# Designing a 90-residue minibinder against Fibrillin from Cyanophyceae

The target is Fibrillin from Cyanophyceae, possibly one domain of it: MGQIYQCIRVDEAKLYNIAEIVGVPLLEGIVSIAAKFEATSDKRVQVQFERSIAGLQRVLGYQSPNKLIKDIETGKKFFPLDFNIKPREQPAWLEITYLDEDLRIGRGSEGNVFVLAKEKKS

The starting binder, and the first incumbent, is: NLDLKLKSDEDKFLFIHLVMLLMKMGITEAAKDILRDFAEKYVSPDEPFILEFTHDGNTYSLRLYKENGEYYAEIRRENENGVEEEKYKI

Every structure and every effect on binding described here was computed from models, and none has been tested in the laboratory.

## F13E

Phe13 sat on the binder's first helix and packed against target Ile21. The substitution F13E exchanged its aromatic ring for a negatively charged side chain. The modelled interface deteriorated, so the starting design remained the incumbent. Glu13 had no reliably modelled placement. A likely reason is that a charged group is a poor partner for the nonpolar Ile21.

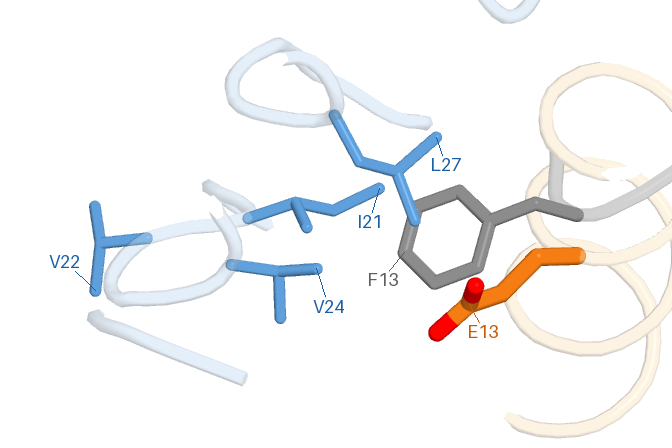
F13E, with the old side chain in gray, the new one in orange and target residues including Ile21 and Leu27 in blue. Each close-up shows one of several predicted models, with close polar atoms joined by dashes; a bond that most other predictions lack is treated as absent in the text.

## L18A and A30G

Leu18, also on helix 1, packed against target Val31, Ser52 and Phe83. Ala30, on helix 2, touched target Ile85. This mutant shortened both side chains, through L18A and A30G. It was a poorer predicted binder than the incumbent, which was kept. Neither new residue was placed with confidence. Both substitutions removed nonpolar surface, which may explain the loss, but the pair does not show which mattered more.

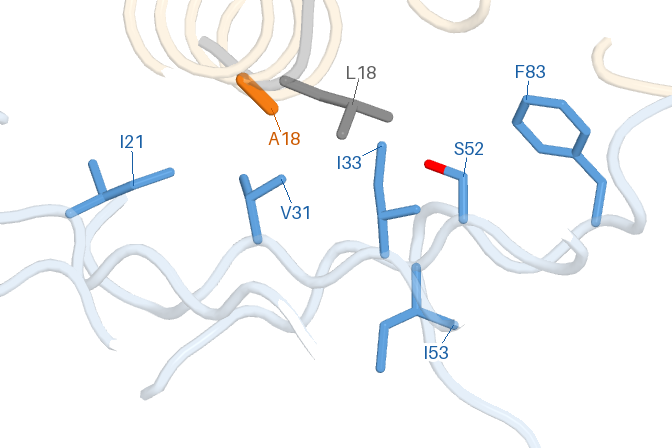
L18A, shown with target Val31, Ser52 and Phe83.

## L18N

Here Leu18 was replaced alone, by asparagine, putting a short polar side chain where leucine had met target Val31, Ser52 and Phe83. The mutant was inferior by the score, and the incumbent stood. The model gave no trustworthy position for Asn18. Probably the short amide could not make up for the nonpolar packing that leucine had supplied.

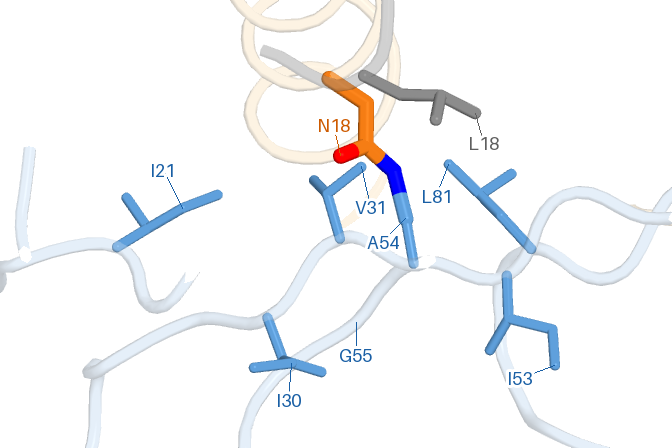
L18N, shown with target Val31, Ala54 and Leu81.

## L14T, T28I and E29I

Three positions changed at once. Leu14, on helix 1, packed on target Ala54, Gly55 and Pro80. On helix 2, Thr28 hydrogen-bonded to target Glu110, while Glu29 formed a salt bridge with target Arg88, although it also lay near the like-charged Glu110. The predicted effect of L14T, T28I and E29I together was negative, and the incumbent was unchanged. None of the three new side chains settled dependably. Losing the negative charge opposite Arg88 is one plausible cause, though the combination isolates nothing.

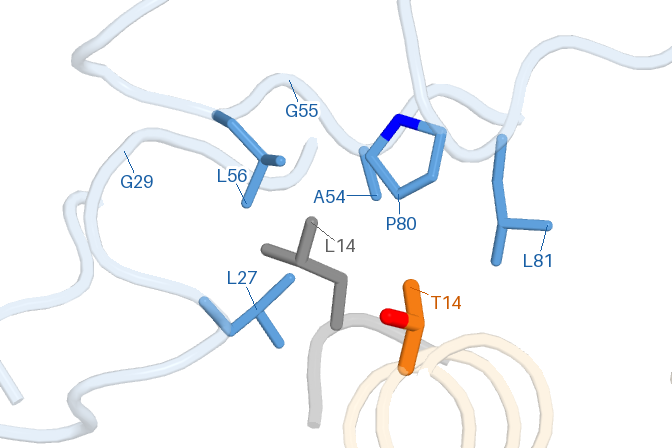
L14T, shown with target Ala54, Gly55 and Pro80.

## L18F

The next mutant placed an aromatic ring at position 18, where leucine packed on target Val31, Ser52 and Phe83. By the score, L18F was inferior to the incumbent, which was retained. Phe18 could not be positioned with confidence. The ring is larger than leucine's side chain and may have been too bulky for this spot.

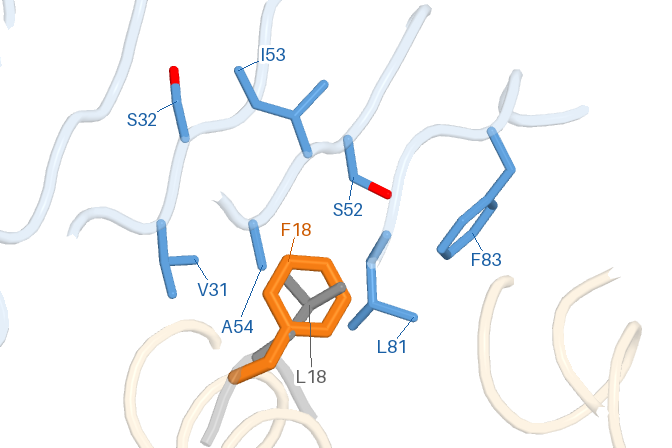
L18F, shown with target Val31, Ser52 and Phe83.

## E10F

Glu10, near the start of helix 1, packed on target Leu56. E10F replaced this acid with a large nonpolar ring. The modelled interaction became weaker, and the starting design was still the incumbent. Phe10 lacked a dependable pose. The contacts do not explain the result, since a nonpolar ring might have been expected to suit Leu56.

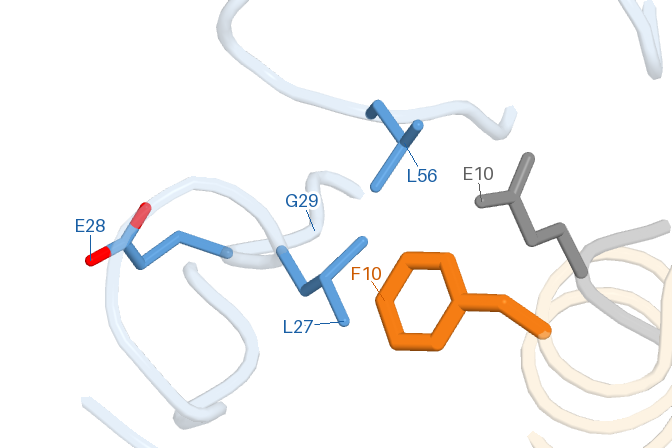
E10F, shown with target Leu27 and Leu56.

## F13W and L18Q

Two helix 1 positions changed together: Phe13, which packed on target Ile21, became tryptophan, and Leu18, which packed on target Val31, Ser52 and Phe83, became glutamine. The modelled interface improved by a large margin, and this mutant became the incumbent. Trp13 touched target Ile21, Leu27 and Leu56. Gln18 packed on target Val31, Ala54 and Phe83 and hydrogen-bonded to Ser52. Elsewhere, binder Leu21 gained target Ile21, and the backbone of Thr28 gained a hydrogen bond to target Glu110. Tryptophan's larger aromatic surface and glutamine's ability to combine packing with a hydrogen bond may both have helped; their shares cannot be separated.

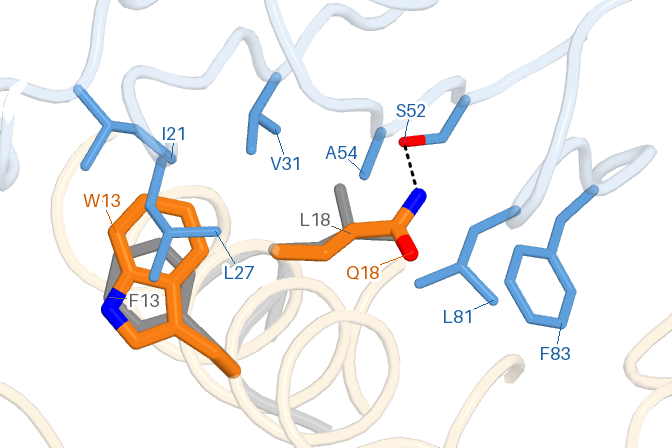
F13W and L18Q, shown with target Ile21, Leu27, Ser52 and Phe83.

## N1H and Q18V

Asn1, in the binder's opening loop, shared a backbone-to-backbone hydrogen bond with target Asp82. Gln18 packed on target Val31, Ala54 and Phe83 and hydrogen-bonded to Ser52. The substitutions were N1H and Q18V. This was a far poorer predicted binder than the incumbent, which was kept. Neither His1 nor Val18 had a confident placement. Valine's side chain cannot form the hydrogen bond to Ser52, a probable contributor, but N1H may also have played a part.

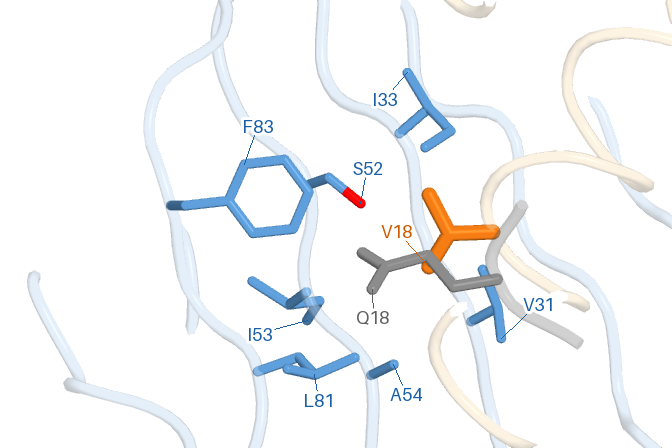
Q18V, shown with target Val31, Ser52 and Phe83.

## E10F, K24M and I27L

Glu10 now packed on target Leu27 and Leu56. Lys24, late in helix 1, made only slight contact with target Met1 and Asn112, and Ile27, in the loop between the helices, packed on target Ile33 and Phe49. With E10F, K24M and I27L combined, the modelled interface deteriorated severely, and the incumbent was retained. All three new side chains lacked reliable positions. Two charged residues had become nonpolar, which may have hurt, but the contacts do not identify the main cause.

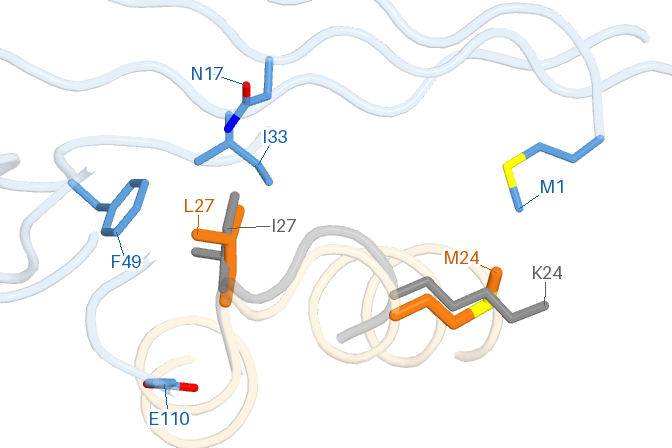
K24M and I27L, shown with target Met1, Ile33 and Phe49.

## Q18G, E29Q and R36Y

This mutant removed the side chain of Gln18, with its packing and its hydrogen bond to target Ser52. It also neutralized Glu29, the salt-bridge partner of target Arg88, and turned Arg36, a helix 2 residue with no steady target contact, into tyrosine. It was inferior by the score, so the incumbent stayed. The binder's pose shifted. Gly18 only grazed target Val31, Gln29 packed on Phe49 without the salt bridge, and Tyr36 packed on Arg88. Glycine has no side chain with which to replace glutamine's contacts, a likely part of the loss, though three changes and a moved pose blur the picture.

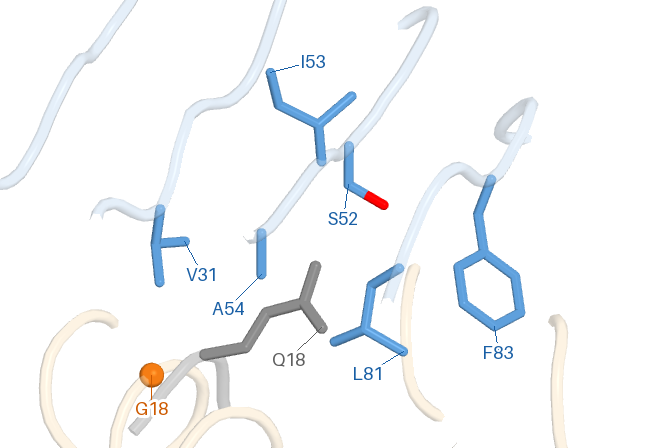
Q18G, shown with target Val31, Ser52 and Phe83.

## I27A

Ile27 in the inter-helix loop packed on target Ile33 and Phe49. I27A, tried alone, cut it back to a methyl group. The mutant was a better predicted binder and replaced the incumbent. Ala27 kept Phe49 but lost Ile33, which binder Leu21 picked up along with target Ala19. Gln18 also gained target Leu81, while Phe15 and Leu21 gave up some contacts. The smaller side chain may simply fit better here; the mixed gains and losses do not settle it.

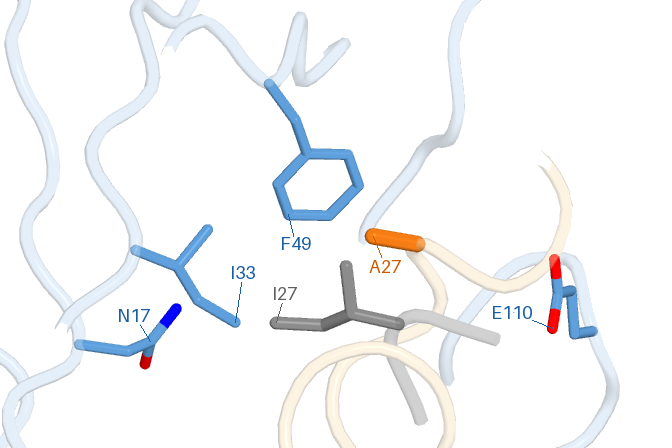
I27A, shown with target Ile33 and Phe49.

## A27V and E29M

Ala27 packed on target Phe49, and Glu29 packed on target Arg88, with a backbone hydrogen bond to it as well. The substitutions A27V and E29M made both positions larger or more nonpolar. The modelled interaction weakened, leaving the incumbent in place. Val27 regained target Ile33, and Met29 still packed on Arg88, but the pose shifted and Trp13 lost target Gly29. Methionine brings no negative charge to face Arg88, a plausible cost, though A27V cannot be excluded as the culprit.

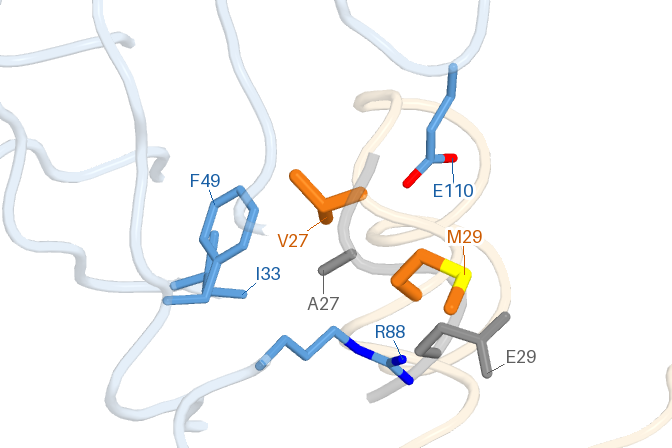
A27V and E29M, shown with target Ile33, Phe49 and Arg88.

## D11H, L21F and I34R

Asp11, on helix 1, packed on target Pro80. Leu21, on the same helix, packed on target Ala19, Val31 and Ile33, and Ile34, on helix 2, touched target Phe83. They became histidine, phenylalanine and arginine. The predicted effect was positive, and the mutant became the incumbent. Phe21 kept all three of leucine's contacts and added target Ile4, Asn17 and Ile18. His11 reached Phe79 as well as Pro80, and Arg34 still packed on Phe83. The broader aromatic surface at position 21 is a reasonable explanation, but no single substitution can be credited.

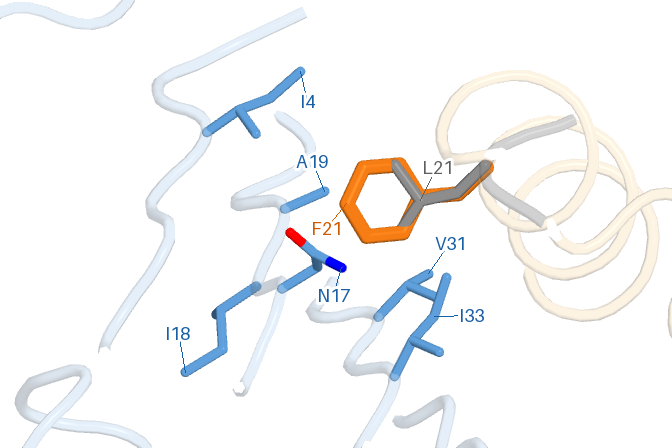
L21F, shown with target Ile4, Ala19, Val31 and Ile33.

## K24M

Lys24 packed on target Ile4, and its backbone hydrogen-bonded to target Asn112. K24M, made alone, replaced the positive charge with a nonpolar side chain. This was a poorer predicted binder, so the incumbent did not change. Met24 packed on target Met1, as did His17 and Phe21. Meanwhile, Glu10 lost a salt bridge with target Arg58, and His55 lost a hydrogen bond to target Glu28. Those lost polar contacts may outweigh the added nonpolar ones.

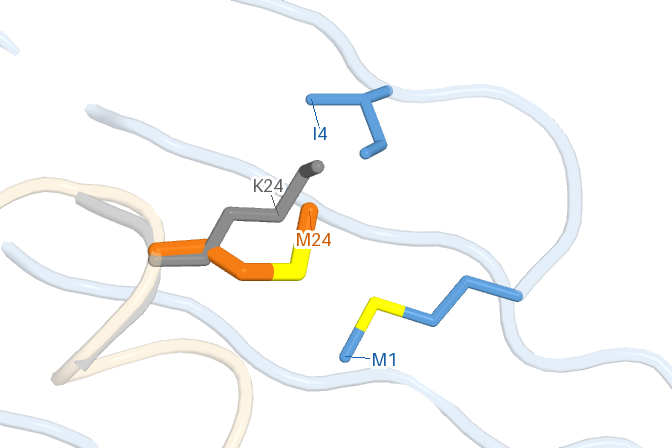
K24M, shown with target Met1 and Ile4.

## G26Y, A27I and E29L

Gly26, in the inter-helix loop, had only marginal contact with target Phe49, Glu110 and Asn112. Next to it, Ala27 packed on Phe49, and Glu29 held its salt bridge with target Arg88. G26Y, A27I and E29L put bulkier nonpolar or aromatic groups at the first two positions and removed the charge at the third. The modelled interface deteriorated greatly, and the incumbent was kept. No new side chain had a reliable pose. Crowding in the loop is one possible reason, and the lost charge is another.

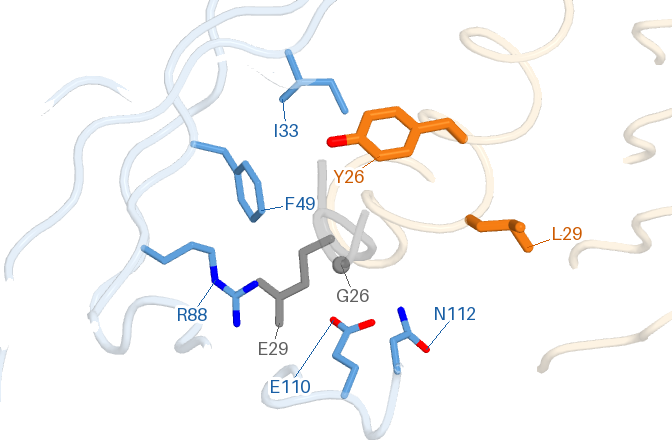
G26Y and E29L, laid onto the earlier design's pose, with target Phe49, Arg88 and Glu110.

## L4F and E29Q

Leu4, in the opening loop, had no steady target contact, while Glu29 packed on target Arg88 and formed a salt bridge with it. The mutant carried L4F and E29Q. It was inferior by the score, and the incumbent stood. Phe4 gained target Pro80, and Gln29 still packed on Arg88, but His55 lost its hydrogen bond to target Glu28. Neutral glutamine cannot form the salt bridge, the likeliest reason, although L4F came with it.

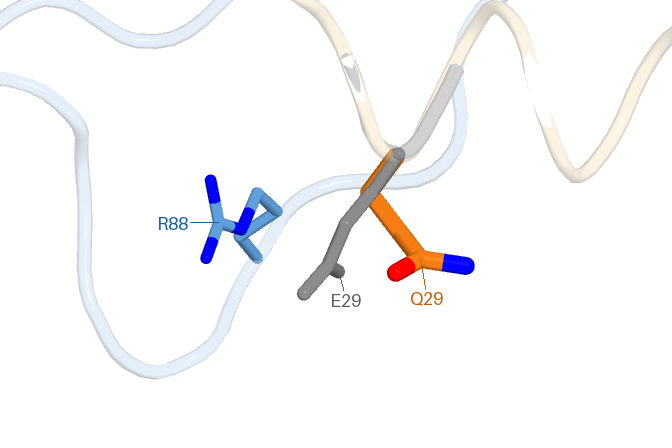
E29Q, shown with target Arg88.

## The best design

The best design overall was the mutant that brought in D11H, L21F and I34R, on top of F13W, L18Q and I27A. By the score it was far superior to the starting binder, and its interface was modelled with confidence. Its sequence is: NLDLKLKSDEHKWLFIHQVMFLMKMGATEAAKDRLRDFAEKYVSPDEPFILEFTHDGNTYSLRLYKENGEYYAEIRRENENGVEEEKYKI

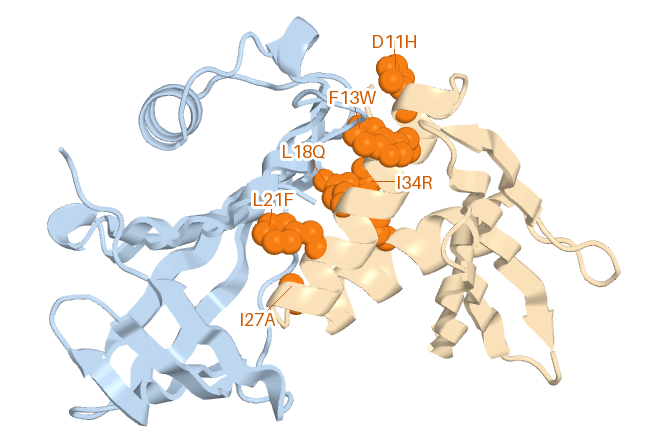
The whole final complex, with the target in pale blue, the binder in pale orange and the side chains that differ from the start as orange spheres.

## What this target wants from a binder

The predictions favor a first helix that presents mostly nonpolar side chains to the target, with polar groups at chosen points. Position 21 carries much of that contact: phenylalanine there spans target Ile4, Asn17, Ile18, Ala19, Val31 and Ile33, though it arrived with two other substitutions. Position 13 favors a large aromatic residue near target Ile21, and glutamate did poorly there.

Position 18 is the most exacting. Glutamine, introduced together with Trp13, packs beside target Val31 and Phe83 and hydrogen-bonds to Ser52. Alanine, asparagine, phenylalanine, valine and glycine all fared worse than the incumbents they were tried against, some of them in combinations.

At position 27, near target Phe49, the predictions favor a small residue. Alanine improved on isoleucine by itself, and the mutants that put valine or isoleucine back did worse, though never as lone changes. Position 29 is best kept as glutamate, facing target Arg88: every mutant that replaced it lost ground, always alongside other substitutions. Glu10 and Lys24 are also worth keeping, since E10F and K24M each did worse alone. In the final model, Glu10 pairs with target Arg58.

What to avoid, then, is a charge against Ile21, bulk in the loop near Phe49, and trading the charged residues at positions 10, 24 and 29 for nonpolar ones.